# Minibinder edits at the interface with COA7

The target was COA7 from Flustrina.

Target sequence: MADYDLSDPKQVETYLRNIETEYSYQCLSEREADGCHRLAEFYSTIKRDDAKGAEIYKQNCDELKYGQSCFSYAAKRVHGKGVDKNPEDGVRYLEKSCEYGFSKGCSNAGISYLAGDRVPRDYEKGIKYLNLACDQGRAEPCSTIGSGYLLGKYGLEKNIKVALNFLEKSCDLGSLTGCIKLSVAYKQGEIVPKNDALALKYRERAEKIDKFKRGDNSVPSISLGKGG

Starting minibinder: MSESERKKELIILAILNAILKFKKILKSNGGEIDSEKYEKLIKKLVDEIRESASEIFKEMGDFEPYEDIDEFIEEYLSKYLKK

Computed backbone of the complex, before any changes:
């Protein structure tokens, strides 16, 4: 929408209305799942209409099986935003989110079963969901599973070789935490044989990740004005 | 569009909507308001944007808490909030 003067309130109002119209067309006329999701986001986060946002997220999850909408609806059920608070139902929608391919649904369902604060604790289910998230490239689930094998947590028996494989995958996926855990493990030499070269390798990897995140933490340039 | 780009797009839309509300309030006061009342309105504008950003992060499940949203808000307010 490069043709709008966004310093002009009249043109801002027109711009926002056109966005709503476009998302409504994509959702209601074209029945596009990502269009419905964007429409729900608009109502929920821009218009601050939690009930309408939740209704659209739920329909998009249930009818179009859009995993990201399942996740957003789960958040509203867990916190009671626009719907009655029901954390257990929220976890059911996190499971649907995971089933429909949204890896954050897998991560959050896994964490919920490990913690047992939203559903009865179930380590087997929790680890199953975290493995799905790790396989889909989410770094923190890999680190969580790795720590579980390293320390004998979450119903896992200690297995140093398996733990290191998960932590290495976490580090390769860009987890600062995963890289640091590997560096410390090789530096201390208590859980694995001491290896200063590997400790340094993973330390340097962590520093590169940390430097990259600081350098890329700049505000994005978005062409919403005339010049765009 | 990446998830990061979509999140930033939603925050910018929230900023634009908040500025729209703010300018409507200024217009209803004849466009003139003392500096103390103006500062109170600016604080409410910023608080509204922060609240919208918090909801966006919550709904998108963002686990990276270190984004400096305040600098982002200030940049875009100065860009789109003309006197």
């Amino acid at each position: 929408m490069a043709d709008y003067d966004l310093s002009d309130p009249k043109q801002v109002e027109t711009y926002l209305r056109n966005i709503e119209t476009e998302y409504s067309y994509q959702c209601l006329s074209e029945r596009e799942a990502d269009g419905c999701h964007r429409l729900a986001e608009f109502y929920s986060t821009i218009k601050r209409d939690d009930a309408k946002g939740a209704e659209i997220y739920k329909q998009n999850c249930d009818e179009l099986k859009y995993g990201q909408s399942c996740f957003s609806y789960a958040a509203k059920r867990v916190h009671g935003k626009g719907v009655d608070k029901n954390p257990e139902d929220g976890v059911r929608y996190l499971e649907k989110s995971c089933e429909y391919g949204f890896s954050k649904g897998c991560s959050n369902a896994g964490i919920s079963y490990l913690a047992g604060d939203r559903v009865p604790r179930d380590y087997e289910k929790g680890i199953k969901y975290l493995n799905l998230a790790c396989d889909q490239g989410r770094a923190e689930p890999c680190s969580t599973i790795g720590s579980g094998y390293l320390l004998g947590k979450y119903g896992l028996e200690k297995n140093i070789k398996v733990a290191l494989n998960f932590l290495e995958k976490s580090c390769d996926l860009g987890s600062l935490t995963g890289c640091i855990k590997l560096s410390v493990a090789y530096k201390q030499g208590e859980i694995v044989p001491k290896n200063d070269a590997l400790a340094l390798k993973y330390r340097e990897r962590a520093e590169k990740i940390d430097k990259f995140k600081r350098g890329d933490n700049s505000v994005p340039s978005i062409s919403l004005g005339k010049g765009g | 569009m990446s998830e990061s780009e979509r999140k930033k797009e939603l925050i910018i839309l929230a900023i634009l909507n908040a500025i729209l509300k703010f300018k409507k309030i200024l217009k209803s006061n004849g466009g003139e308001i003392d500096s103390e009342k103006y500062e109170k309105l600016i604080k409410k504008l910023v608080d509204e944007i922060r609240e919208s950003a918090s909801e966006i992060f919550k709904e998108m499940g963002d686990f990276e808490p270190y984004e400096d949203i305040d600098e982002f808000i200030e940049e875009y307010l100065s860009k789109y909030l003309k006197k």

All structures and binding changes described here were computed, and none was measured in the laboratory.

## Helix 2 and neighbouring positions

Design 1 put tyrosine in place of the binder's Glu51, valine in place of Gly61 and phenylalanine in place of Tyr76. On the target, Glu51 had formed a salt bridge with Arg48, Gly61 had grazed Phe71 and Lys104, and Tyr76 had touched Val219 and hydrogen-bonded to the Pro220 backbone. The edits were predicted to disfavor binding strongly, so the starting binder remained the reference, meaning the best design so far. No reliable pose emerged. Lost polar contacts or a stiffer loop may have been responsible.

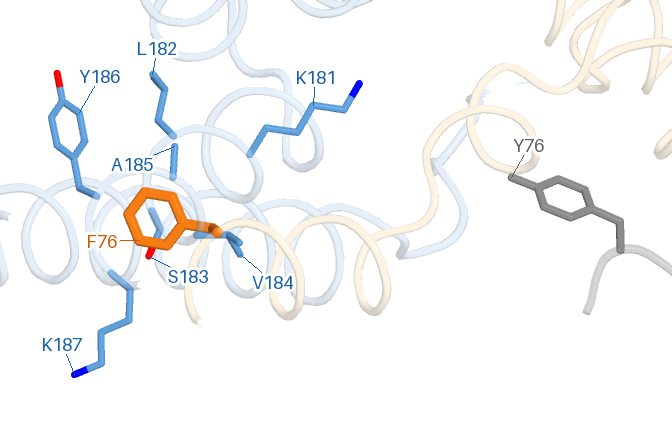
Phenylalanine in place of Tyr76, overlaid on the earlier pose near target Lys181 to Lys187, with the old side chain gray, the new one orange and target residues blue. In every panel, a dashed line is a polar contact in that particular model; the text follows the consensus of the predictions, so the two can differ.

Design 2 had arginine in place of Glu9, glutamine in place of Glu51 and tyrosine in place of Phe63. Glu51 had paired with target Arg48, while Glu9 and Phe63 had only brushed target Arg38 and Asn108, respectively. Predicted affinity came out about even with the reference, which was kept. Arg9 grazed target Tyr15, Ile19 and Tyr23, and Tyr63 made no lasting contact. Gln51 hydrogen-bonded to Arg48, suggesting that a neutral polar group could replace the salt bridge.

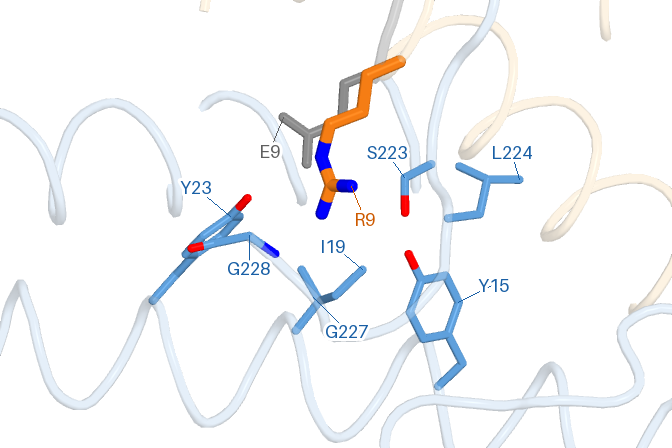
Arginine in place of Glu9, with target Tyr15, Ile19 and Tyr23.

Design 3 placed leucine at binder position 59. Glu59 had hydrogen-bonded to target Ser44, Tyr57 and Ser72 and paired with Lys76, but lay near the like-charged Asp50. The modelled interface was more stable, and this design became the reference. Leu59 kept the backbone hydrogen bond to Ser72 and packed against Ser72 and Lys76. Relief of repulsion, and the lower cost of burying a nonpolar group, probably outweighed the lost bonds.

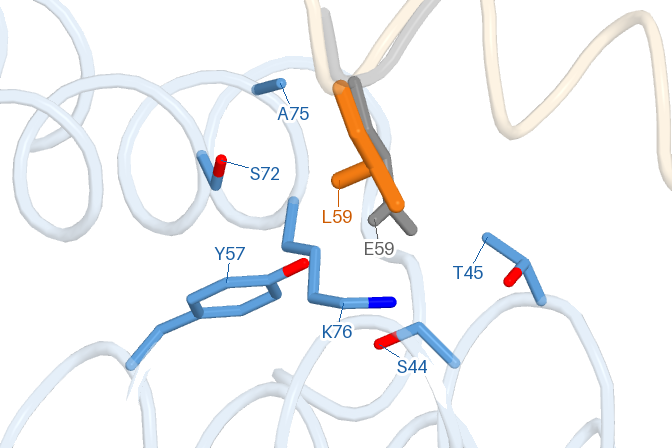
Leucine in place of Glu59, with target Ser44, Tyr57, Ser72 and Lys76.

## Helix 1 and the central contacts

Design 4 introduced tyrosine in place of Asn17, glutamate in place of Lys24 and glycine in place of Phe63. On the target, Asn17 had touched Leu16 and Ile46 and bonded to the Ile46 backbone, Lys24 had paired with Glu13, and Phe63 had rested on Asn108. This binder outperformed the reference in the prediction and replaced it. Tyr17 covered target Leu16, Ile46 and Lys47, Gly63 made no stable contact, and binder Asp62 gained a salt bridge with target Lys104. Broader packing or that new pair may have offset placing Glu24 beside the like-charged Glu13.

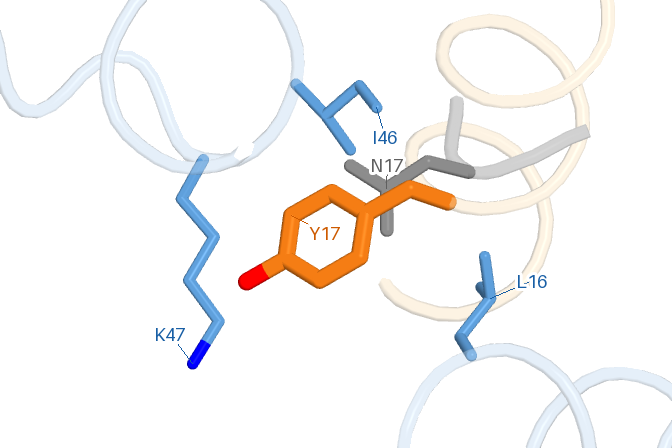
Tyrosine in place of Asn17, with target Leu16, Ile46 and Lys47.

Design 5 carried aspartate in place of Glu48, arginine in place of Met60 and lysine in place of Ser78. Glu48 had scarcely reached target Arg48, Met60 had made a backbone hydrogen bond to target Lys104, and Ser78 had no regular partner. Predicted affinity rose far above the reference, and all three edits were carried forward. Asp48 formed a salt bridge with Arg48, Arg60 added one with target Glu41 while keeping the backbone bond, and Lys78 remained free. The two new charge pairs were the likely cause, though neither was tested alone.

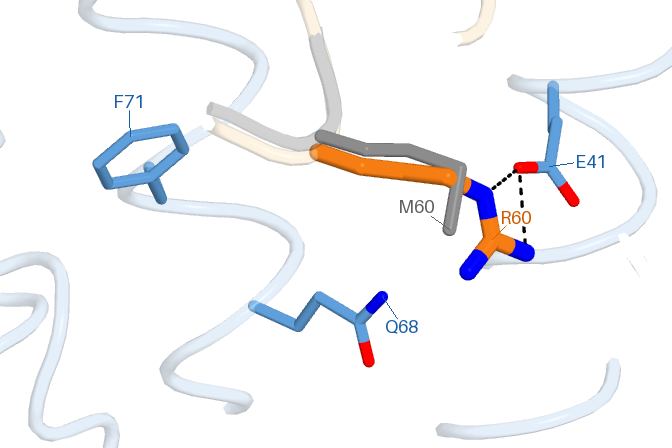
Arginine in place of Met60, with target Glu41, Gln68 and Phe71.

Design 6 had arginine in place of the binder's Leu16, tyrosine in place of Leu20 and aspartate in place of Glu67. Leu16 had packed against target Leu6, Val12 and Tyr15, Leu20 against target Pro9 and Glu13, and Glu67 had hydrogen-bonded to target Asn217. The predicted hold on the target was much weaker, and the edits were dropped. The complex could not be placed with confidence. A charge in a nonpolar patch and a bulky ring beside it were both plausible causes.

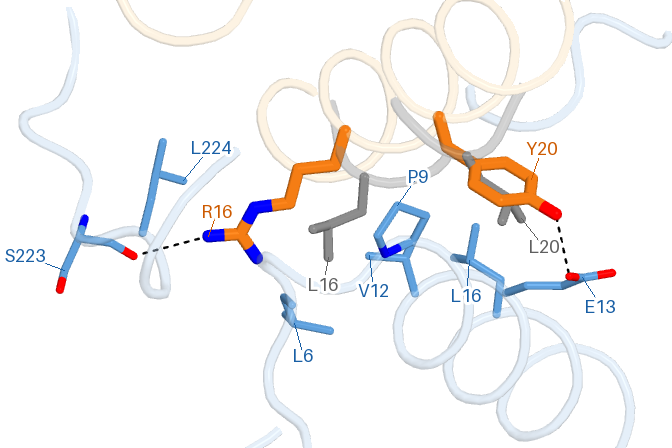
Arginine in place of binder Leu16 and tyrosine in place of Leu20, with target Leu6, Pro9, Val12 and Glu13.

## The periphery of helices 2 and 3

Design 7 put leucine in place of the binder's Arg50, which had no persistent target contact. The edit was predicted to disfavor binding strongly and was not kept. No dependable pose was found, and the contacts offered no explanation.

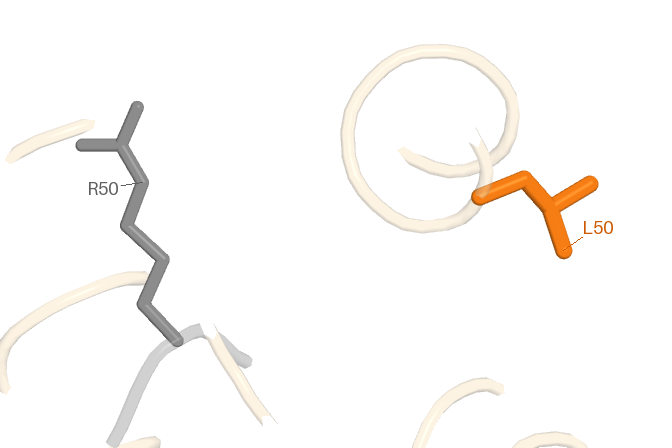
Leucine in place of Arg50, overlaid on the earlier pose, with no target residue near enough to draw.

Design 8 put phenylalanine in place of Asp70, another binder residue without a regular partner. Its computed affinity came out far behind the reference, which stood. Phe70 also stayed clear of the target, yet the pose shifted and binder Asp48 lost its salt bridge with target Arg48. The effect was presumably indirect.

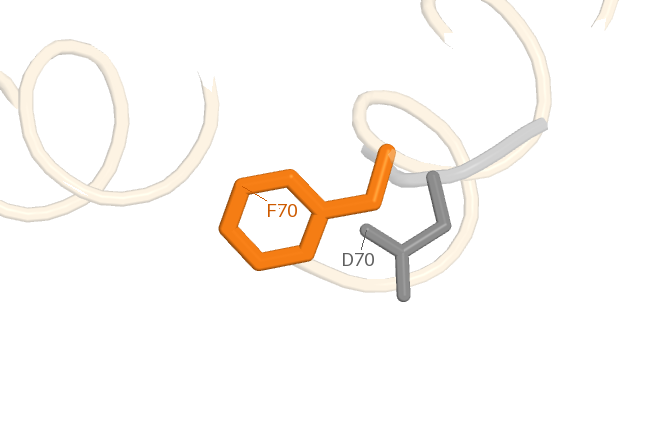
Phenylalanine in place of Asp70, with the old binder overlaid on the new pose and no target residue nearby.

Design 9 had glutamate in place of Lys58, which had lightly touched target Phe71, Ala75 and His79. The modelled interface was much less stable, and the edit was discarded. In a shifted pose, Glu58 paired with target Lys104, hydrogen-bonded to Gln68 and packed against Phe71 and Phe102. Helix 1 meanwhile lost contacts with target Pro9 and Ile19, so the new attraction may have drawn the binder out of a better fit.

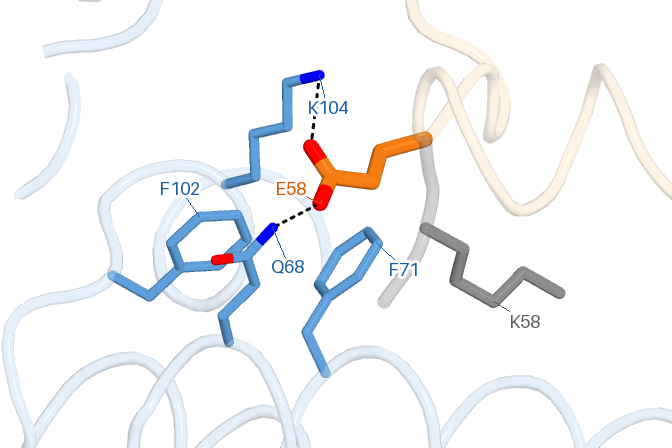
Glutamate in place of Lys58, with the old binder overlaid on the new pose, near target Gln68, Phe71, Phe102 and Lys104.

Design 10 combined alanine in place of Ile15, serine in place of Glu55 and phenylalanine in place of Asp70. Only Glu55 had engaged the target steadily, touching Thr45 and pairing with Lys76 near Asp50. This binder was predicted to underperform the reference by a wide margin and was set aside. The pose moved, Ser55 only skimmed target Ala75, Lys76 and Lys81, and the other two residues found no partners. The lost salt bridge may have mattered, but Phe70 alone had already caused a large predicted loss.

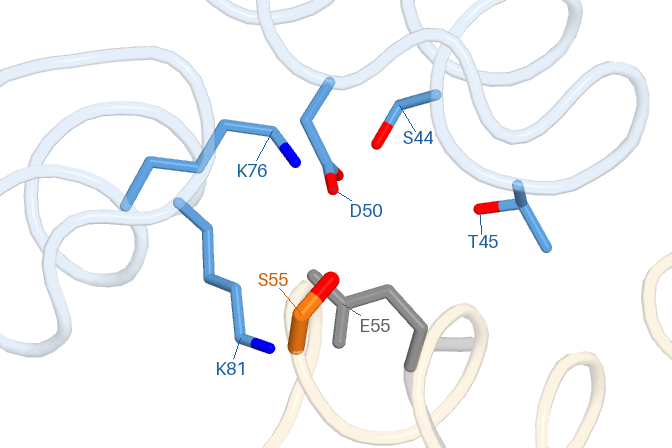
Serine in place of Glu55, with target Thr45, Asp50, Lys76 and Lys81.

## The nonpolar contacts and the connecting loop

Design 11 had phenylalanine in place of Tyr17, glutamate in place of Leu20 and serine in place of Asp48. On the target, these had contacted, respectively, Leu16, Ile46 and Lys47; Pro9 and Glu13; and Arg48. Predicted affinity sank far below the reference, which was retained. Phe17 no longer reached target Leu16, Glu20 sat near the like-charged Glu13, and Ser48 hardly met Arg48. Added repulsion and the missing salt bridge probably both contributed.

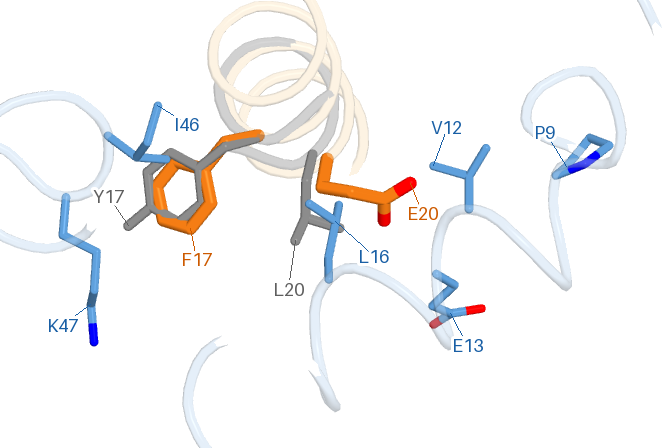
Phenylalanine in place of Tyr17 and glutamate in place of Leu20, with target Pro9, Glu13, Leu16, Ile46 and Lys47.

Design 12 introduced asparagine in place of Ala14, histidine in place of Leu59 and methionine in place of Phe72. Ala14 had grazed target Thr45 and Ile46, Leu59 had packed against target Tyr57, Ser72 and Lys76, and Phe72 against target Val219. The computed hold on the target was much weaker, and the reference stayed. The binder shifted, with Asn14 bonding to the Thr45 and Ile46 backbone while His59 and Met72 disengaged. The new bonds apparently could not repay the lost packing.

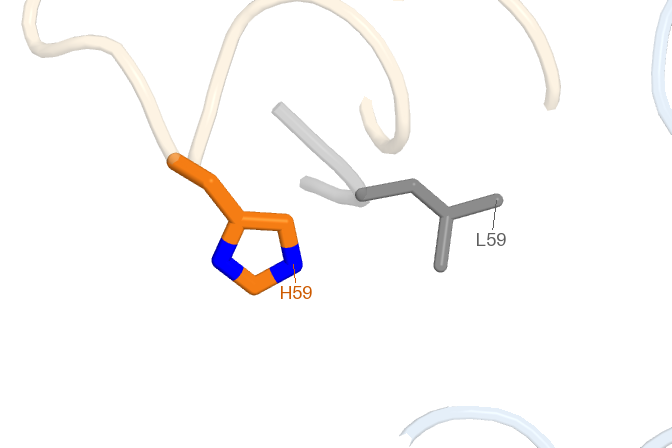
Histidine in place of Leu59, with the old binder overlaid on the new pose and no target residue nearby.

Design 13 used arginine in place of both Lys23 and Lys58, and leucine in place of Phe72. Lys23 had touched target Pro9, Lys58 had brushed target Phe71, Ala75 and His79, and Phe72 had rested on target Val219. The edits had a roughly neutral influence on predicted binding and were not adopted. Arg23 and Leu72 kept the same partners, and Arg58 packed against His79 near target Lys81. Preserving charge and nonpolar character seemed sufficient.

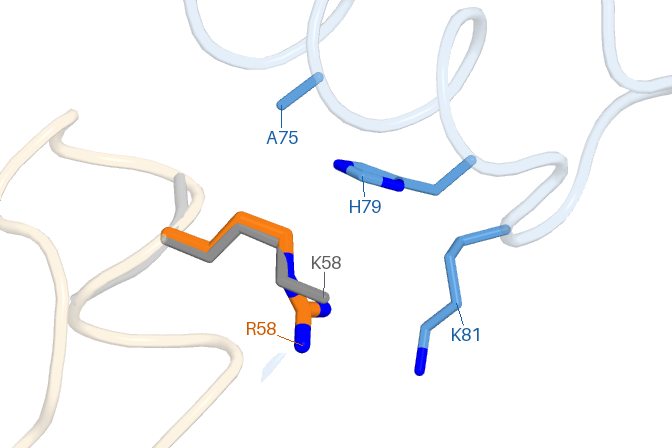
Arginine in place of Lys58, with target Ala75, His79 and Lys81.

Design 14 had methionine in place of Leu13, valine in place of Ala14 and glutamine in place of Pro65. Leu13 had packed against target Tyr15, Ile19 and Ile46, Ala14 had lain just beside target Thr45 and Ile46, and Pro65 had no steady partner. Predicted affinity came out far behind the unchanged reference. Met13 traded Ile19 for target Leu16, Val14 pressed on Thr45 and Ile46, and Gln65 stayed free. The pose moved, as it had with Asn14, suggesting little spare room at position 14.

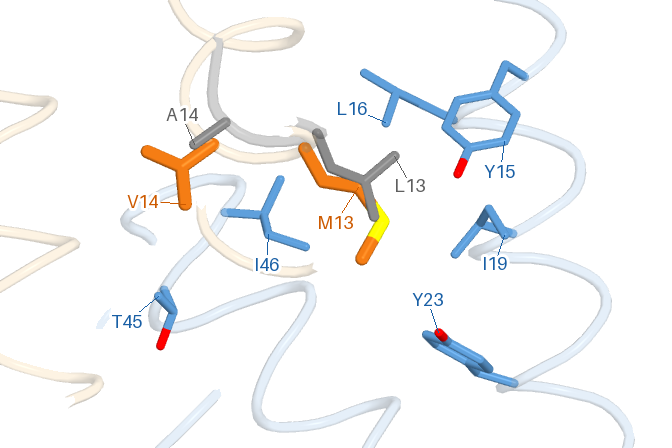
Methionine in place of Leu13 and valine in place of Ala14, with target Tyr15, Ile19, Thr45 and Ile46.

Design 15 put tryptophan in place of Lys8, tyrosine in place of Leu59 and leucine in place of Tyr66. Lys8 had touched target Val219 and bonded to the Pro220 backbone, Leu59 had contacted target Tyr57, Ser72 and Lys76, and Tyr66 had lain along target Asn217 to Pro220. The modelled interface was much less stable, so the edits were dropped. Trp8 extended to target Ile222 but lost the hydrogen bond, Tyr59 packed only against target Ala75, and Leu66 just grazed Asn217. Poorer fit at positions 59 and 66 was a likely cause.

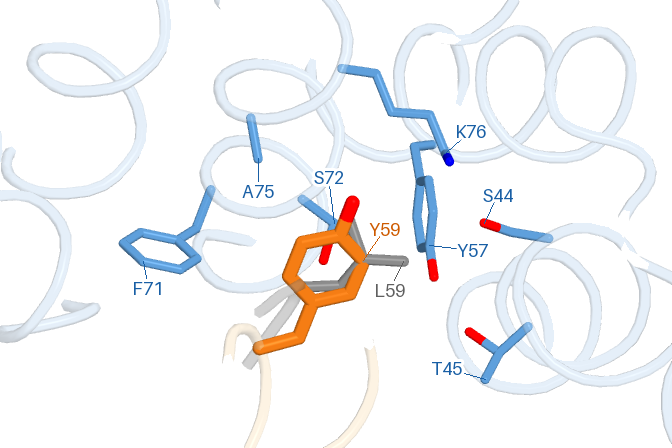
Tyrosine in place of Leu59, with target Tyr57, Ser72, Ala75 and Lys76.

Design 16 had tyrosine in place of Leu20, alanine in place of Asp48 and tyrosine in place of Glu67. Their respective target partners had been Pro9 and Glu13, Arg48, and Asn217. This binder was predicted to underperform the reference greatly and was not kept. As in design 6, which also carried Tyr20 and altered Glu67, no trustworthy pose emerged. Crowding or lost polar contacts could have explained it.

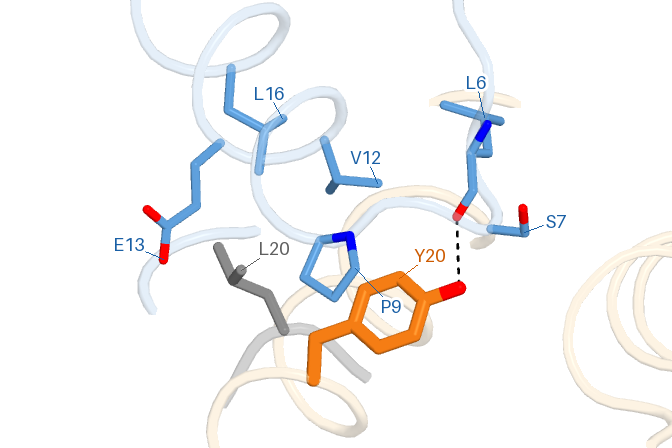
Tyrosine in place of Leu20, with target Leu6, Pro9, Val12 and Glu13.

## The whole interface

Design 5 was the best overall, with a confidently modelled interface and predicted binding far better than at the start. It carried Tyr17, Glu24, Asp48, Leu59, Arg60, Gly63 and Lys78.

Final sequence: MSESERKKELIILAILYAILKFKEILKSNGGEIDSEKYEKLIKKLVDDIRESASEIFKLRGDGEPYEDIDEFIEEYLKKYLKK

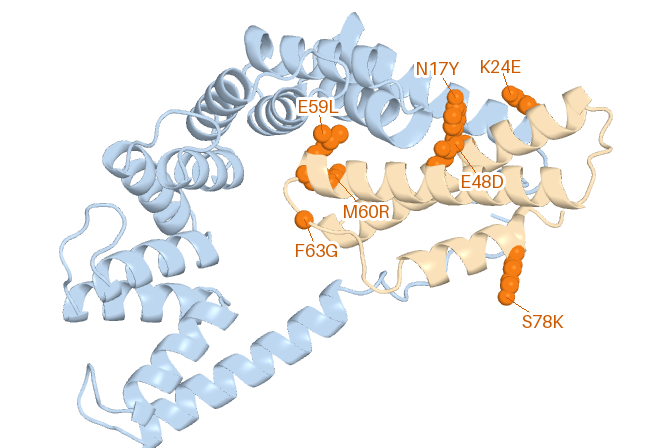
The final complex, with the target pale blue, the binder pale orange and side chains that differ from the start as orange spheres.

The predictions favored a nonpolar face on helix 1, with binder Leu13, Leu16, Tyr17 and Leu20 covering target residues from Leu6 to Ile19 and Ile46, and a small alanine at position 14. On helix 2, they favored leucine at 59 against target Tyr57, Ser72 and Lys76, flanked by complementary charges: binder Asp48 for target Arg48, Glu55 for Lys76, Arg60 for Glu41 and, in the loop, Asp62 for Lys104. Target Asn217 to Pro220 was best served by binder Lys8, Tyr66, Glu67 and a nonpolar residue at 72.

The predictions argued against charge at binder positions 16 and 20 and rings at 20 and 59, although these were tested only alongside other edits. The clearest warnings came from single edits: glutamate at 58, leucine at 50 and phenylalanine at 70 each sharply lowered predicted binding, even though the residues they replaced had little or no contact with the target.